# Mutations at a nanobody interface with an AMIN domain-containing protein

The starting design is a nanobody (VHH) with no well-defined position on its target, an AMIN domain-containing protein from a Pseudomonadales bacterium. All structures and binding effects described here come from computation rather than measurement.

Starting nanobody: QVQLQESGGGLVQAGGSLRLSCAASGSISSMDRLGWYRQAPGKQREFVAISLGGRINYAGSVKGRFTISRDNAKNTVYLQMNSLEPEDTAVYYCNVKLEPLHYWGQGTQVTVSA

Target, possibly a single domain of the protein: MRSSRLHGASRAGLRALMLMAALLATGTVQALSLGNASLQSRVGEPLRVSIPLGSLGAVTQEEIIVGRAPEADYARFGIDPAALATALRFELLVDKRGNASVEVRSDKPLSEPFIDVVVEVRWPTGRLVREYTLLLDLPPR

A model of the two together, with the target as the first chain:
Amino acid sequence: MRSSRLHGASRAGLRALMLMAALLATGTVQALSLGNASLQSRVGEPLRVSIPLGSLGAVTQEEIIVGRAPEADYARFGIDPAALATALRFELLVDKRGNASVEVRSDKPLSEPFIDVVVEVRWPTGRLVREYTLLLDLPPR
Amino acid sequence: QVQLQESGGGLVQAGGSLRLSCAASGSISSMDRLGWYRQAPGKQREFVAISLGGRINYAGSVKGRFTISRDNAKNTVYLQMNSLEPEDTAVYYCNVKLEPLHYWGQGTQVTVSA
């Protein structure tokens, strides 16, 4: 079988198939991202950390749940379970320009010069967990 | 998988010195975080020293007396402990982080007698 119509159709079909596959690969999944933590507090102060949350796409603020990851995630990362005793609050902040961040705070001052925290972000189609080890600066003398 | 083995602990009189070593089964040059922790009987494990991205910090109770260091060629982390006091008595643990996992040694006992 050596029809010139078949050879031309085969090449056109292959290009069309690859274009269709590329389109499918580019348009199907939204995944939020967590950026690098910005530490805004020092040893001896209540903790203040800001973490950029990106790639929201069509996900709305009301659909996003932020918090401390479950104990199992701390264990998977090898973090001392005593880290779970530090009371932390997690809030989603979206400013007027649409920039989102996860704000991590404590009510009590932190006395240790570091903190390990695992942040969980959940939305209708996904979940993200990221571990942070943050080194706190000492207060000015 | 990284395995850590601490050594150099023992019994020492107050005012004395010890150097703890932590030998790693793999290269430590790529590890973000190197640290030492300790646990006294009946207490929770507490932070002693950390090196994170080249920045070094110590617990207030040991600052000026203890020094963390590393030898990448030997894949070893050190804790030099000077001016030891009975309150420094604990099991000392080495900790390293190879992003994103933390690895722990089994500990070495340090006992400081009055």

Numbering runs sequentially along each chain and follows no antibody scheme. Every mutation is in the nanobody, and each variant is built from and compared with the best design so far, the incumbent.

## The three CDR loops

P100E+L101E, in CDR3, is predicted to weaken binding. Two nonpolar residues become acidic, but neither design is placed reliably enough for contacts to explain the result.

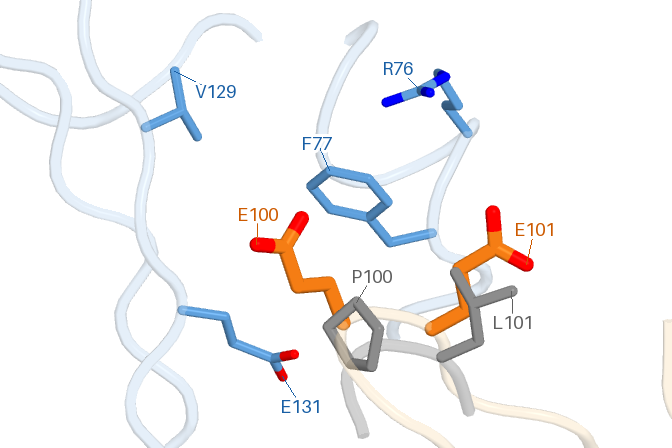
P100E+L101E with target R76, F77, V129 and E131, showing old side chains in gray, new ones in orange and target residues in blue. The close-ups each come from a single predicted structure, whose polar contacts are dashed; the description keeps to bonds found in a majority of the models.

For R33F+Y58F, in CDR1 and CDR2 respectively, computed binding goes down. A positive charge and a hydroxyl are removed, and the placement remains too uncertain to say which matters.

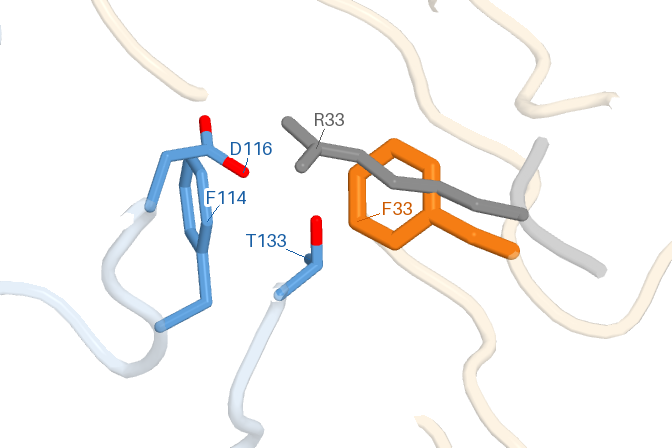
R33F with target F114, D116 and T133.

L52I, in CDR2, is expected to enhance affinity. The nanobody now adopts a defined pose, with I52 against target F114 and L135. Isoleucine branches closer to the backbone than leucine, a shape that may fit this hydrophobic patch better. This variant becomes the incumbent.

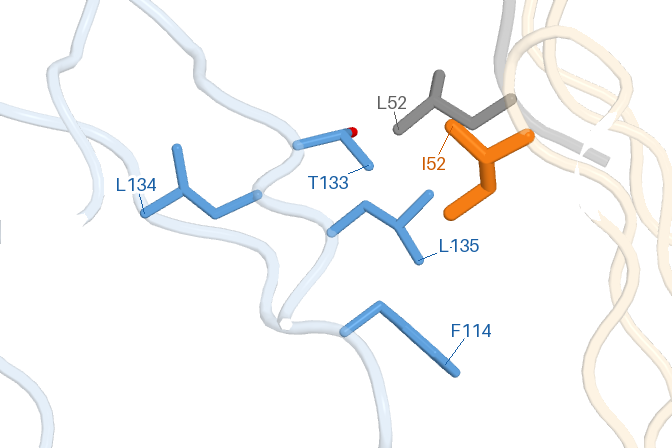
L52I with target F114, T133, L134 and L135.

## The target's strands and nearby helix

R33V+R55K is predicted to weaken binding greatly. In the incumbent, R33 forms a salt bridge with target D116, hydrogen-bonds to target T133 and lies against target F114. R55, in CDR2, rests on target L135 and pairs with target D137. Valine cannot make the polar contacts, and lysine keeps the charge with fewer hydrogen-bond donors. Either change could account for the variant's lack of a defined pose.

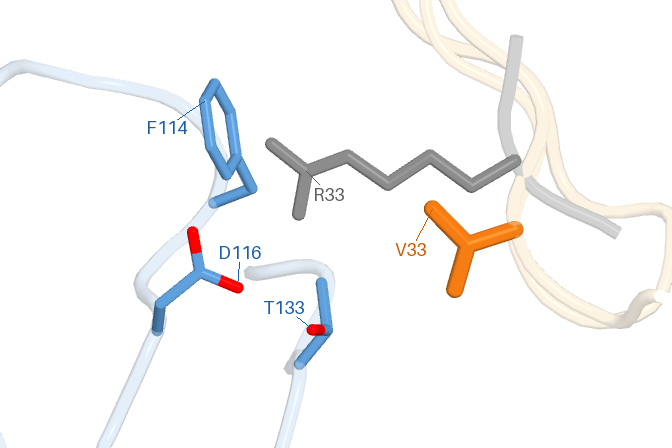
R33V with target F114, D116 and T133.

The predicted effect of N57Q+K97F is strongly negative. N57, in CDR2, had touched target P113, while K97, in CDR3, made a salt bridge with target E131 and a hydrogen bond to target T133. Phenylalanine can supply neither bond, and the variant cannot be placed reliably.

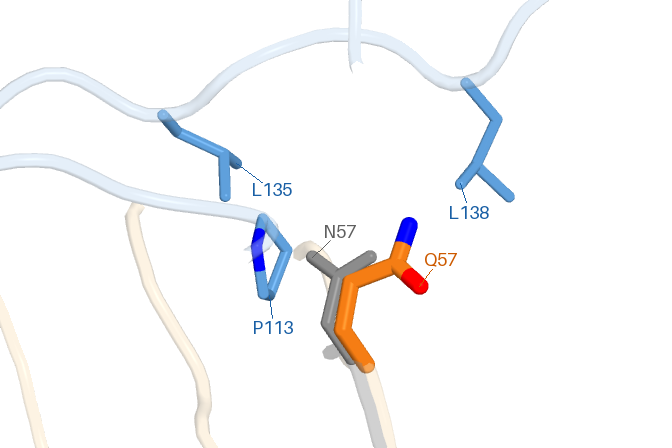
N57Q with target P113, L135 and L138.

With K97L alone, the modelled interaction gets much weaker. The amine that engaged target E131 and T133 is gone, and so is the defined pose. This isolates position 97 and suggests that hydrophobic bulk cannot replace its charge.

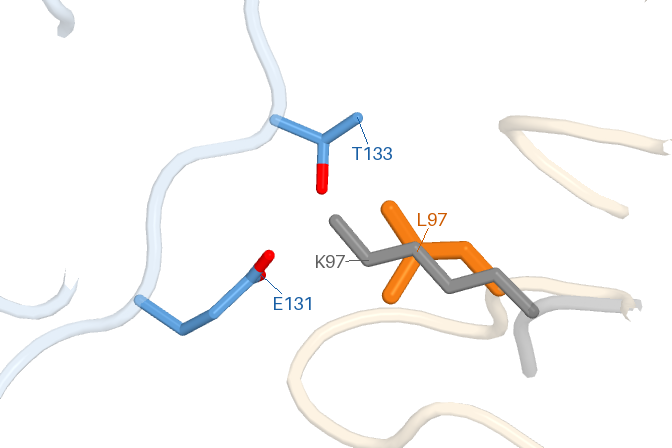
K97L with target E131 and T133.

R55Y+P100R is expected to reduce affinity sharply. It removes the charge paired with target D137 and replaces the proline lying against F77, in a target helix. Proline may also hold CDR3 in shape, but the variant's uncertain placement leaves the cause open.

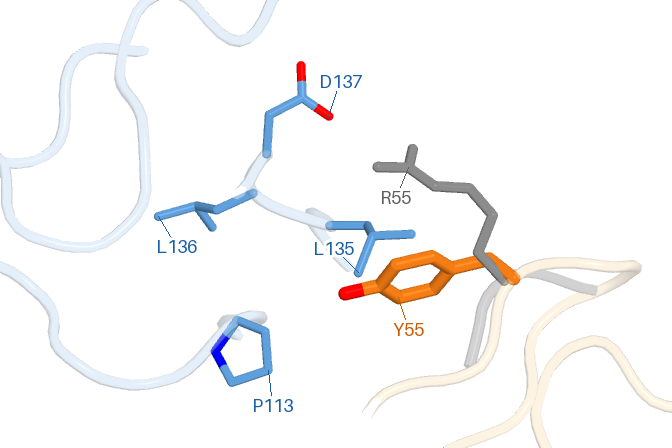
R55Y, with the variant overlaid on the earlier design's pose, beside target P113, L135, L136 and D137.

Computed binding goes down with I52F+P100I. Both positions stay nonpolar, yet their contacts, with target F114 and L135 and with target F77 respectively, give way to an unresolved pose. Shape may therefore matter as well as hydrophobicity.

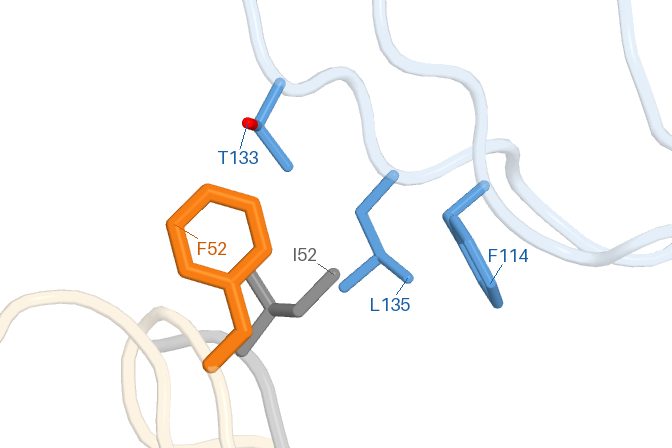
I52F with target F114, T133 and L135.

R33M+L101M has a strongly negative predicted effect. Methionine cannot reproduce the bonds from R33 to target D116 and T133, and the leucine against target F77 is also replaced. No clear pose emerges. The repeated losses on replacing R33 suggest that it matters, although it never changes alone.

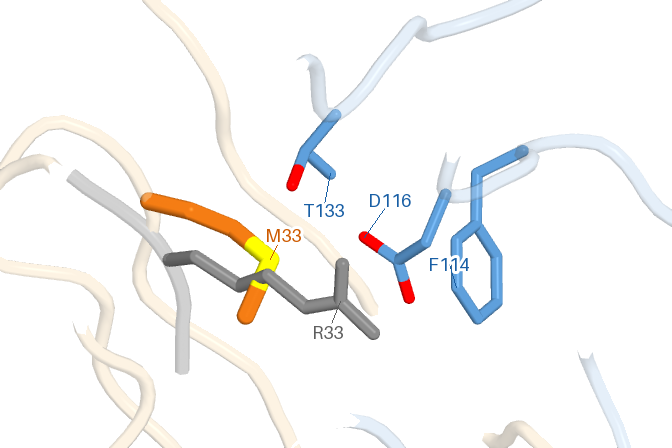
R33M with target F114, D116 and T133.

I52V+R55N is predicted to weaken binding. The smaller V52 keeps target L135 but loses target F114, while N55 makes no consistent contact where arginine reached target L135 and D137. Both replacements appear too short to maintain the earlier contacts.

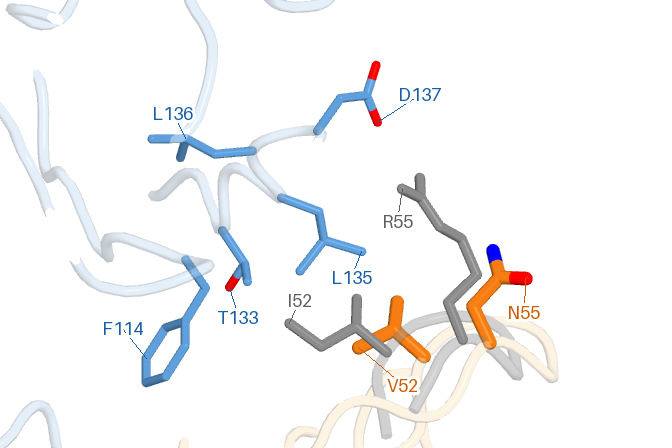
I52V+R55N with target F114, T133, L135, L136 and D137.

For K97N+P100V, computed binding falls steeply. The charge facing target E131 and the ring against target F77 are removed together, and the placement becomes uncertain. Losing lysine could be sufficient, as K97L suggests. The L52I design remains the incumbent.

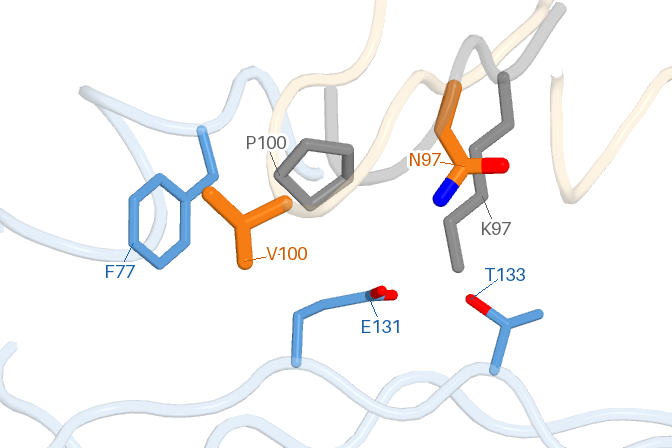
K97N+P100V with target F77, E131 and T133.

## CDR2 and the target loops around E112 and D137

R55Y+L101F is predicted to strengthen binding. Y55 gives up the salt bridge but lies against target L135, D137 and L138, and binder N57 gains a hydrogen bond to target D137. F101 keeps target F77 and adds target R76, while binder R33 loses contact with target F114. Broader packing may outweigh the losses. Since R55Y also appeared with P100R, its accompanying mutation seems decisive. Both mutations are carried forward.

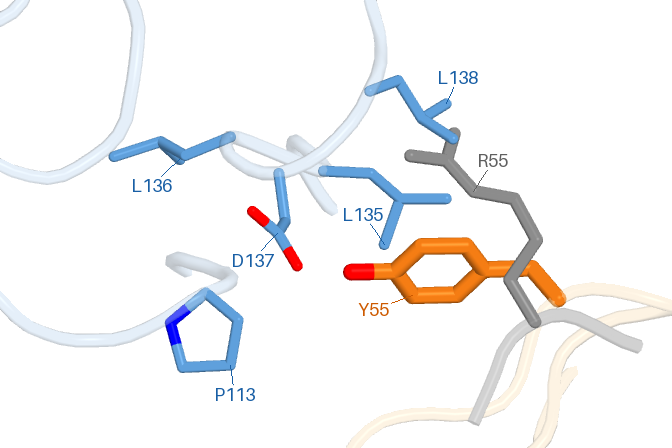
R55Y with target P113, L135, L136, D137 and L138.

With Y55D+F101Y, the modelled interaction gets far weaker. Y101 retains target R76 and F77, but D55 touches only target L135, and the bond from binder N57 to target D137 disappears. Reduced packing and repulsion between the two aspartates are plausible causes, though the added hydroxyl is not tested separately.

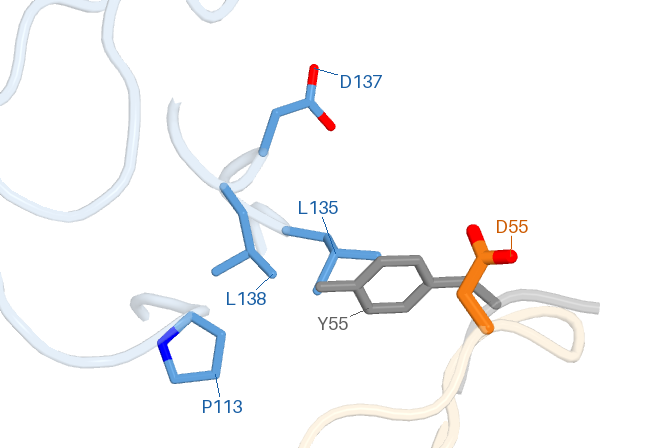
Y55D with target P113, L135, D137 and L138.

Computed binding goes up with Y55R+N57G. The restored arginine gives up target L138, but pairs with target D137, rests on target L135 and hydrogen-bonds to its backbone. G57 loses asparagine's contacts with target P113 and D137 and only grazes target L135, perhaps making room for arginine.

Elsewhere, binder R33 gains packing against target F114, a salt bridge with target E131 and a hydrogen bond to target T133. Binder E99 no longer sits near the like-charged target E131. These changes may offset the loss of a salt bridge from binder R45 to target D80 and a hydrogen bond from binder K97 to target T133. The variant becomes the incumbent.

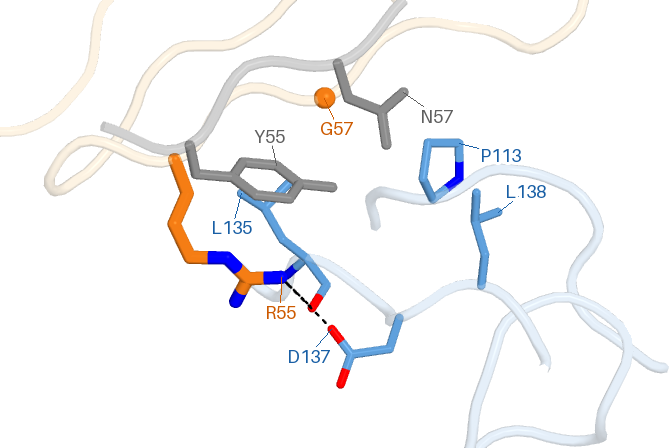
Y55R+N57G with target P113, L135, D137 and L138.

The predicted effect of I52Y+A59Y is positive. Y52 keeps target T133 but loses target L135. Y59, also in CDR2, settles against target E112, which alanine hardly reached, and binder framework residue F47 joins it there. The added packing may explain the gain, but neither mutation is isolated. Both are kept.

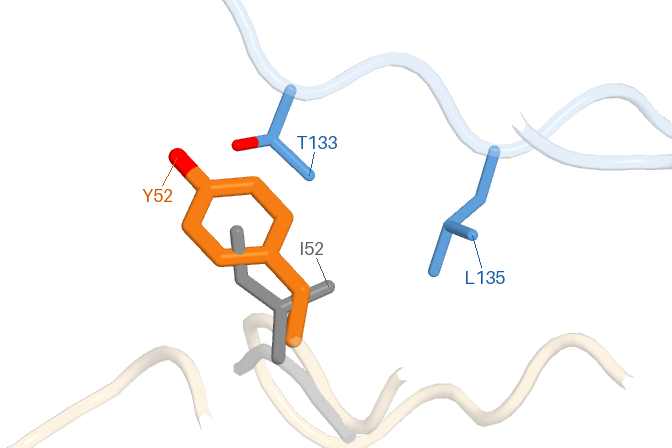
I52Y with target T133 and L135.

R55S+Y58T is expected to reduce affinity greatly. S55 loses target L135 and D137 and merely brushes target P139 and P140, while T58 loses tyrosine's marginal contact with target E112 and P113. The nanobody shifts, so that its Y37, R45 and Y52 gain contacts with target F114, D80 and L135, respectively. These apparently fail to compensate, as its R33, F47 and I50 also lose their respective contacts with target E131, E112 and F114. The incumbent stays.

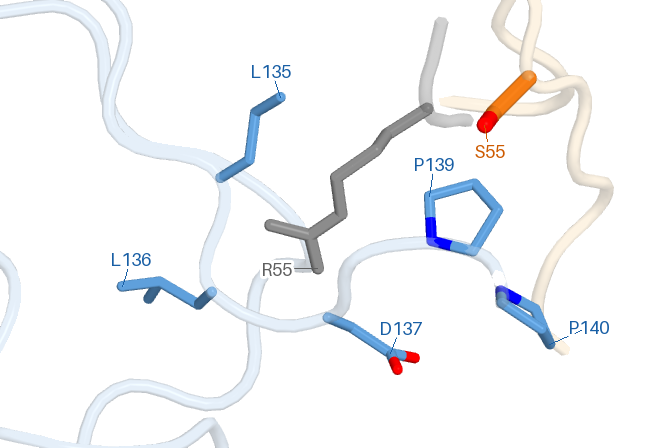
R55S with target L135, L136, D137, P139 and P140.

## The interface as a whole

The best design overall carries L52Y+N57G+A59Y+L101F. It has a confidently modelled interface and is predicted to bind far more strongly than the start.

Final nanobody: QVQLQESGGGLVQAGGSLRLSCAASGSISSMDRLGWYRQAPGKQREFVAISYGGRIGYYGSVKGRFTISRDNAKNTVYLQMNSLEPEDTAVYYCNVKLEPFHYWGQGTQVTVSA

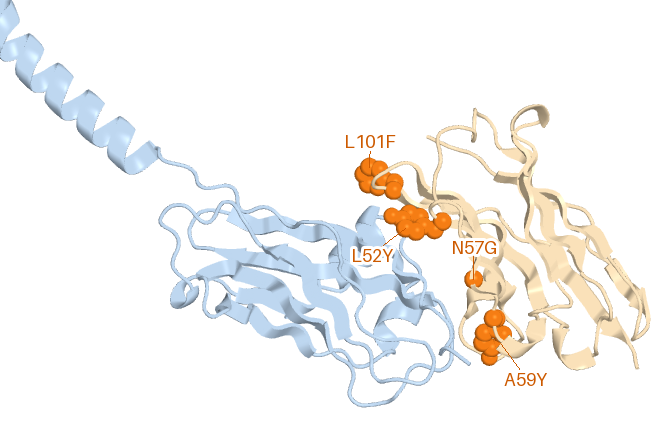
The final complex, with the target in pale blue, the nanobody in pale orange and side chains that differ from the start as orange spheres.

The predictions favor long, positively charged side chains facing the target's acidic residues: binder R33 against target D116 and E131, binder K97 against target E131, and binder R55 against target D137. Tyrosine can also serve at position 55 alongside F101, while glycine at 57 accompanies arginine in the best design.

Around these charges, the predictions favor close packing by rings and nonpolar groups. Binder P100 and F101 cover target F77, binder F47 and I50 meet target F114, and binder Y52 and Y59, favored as a pair, meet target T133 and E112. Binder G60, H102 and W104 add hydrogen bonds, though their importance is untested. The changes to avoid, on these predictions, are removing the charge at 33 or 97, placing a short polar or acidic residue at 55, and replacing P100. Of these, only position 97 is tested on its own.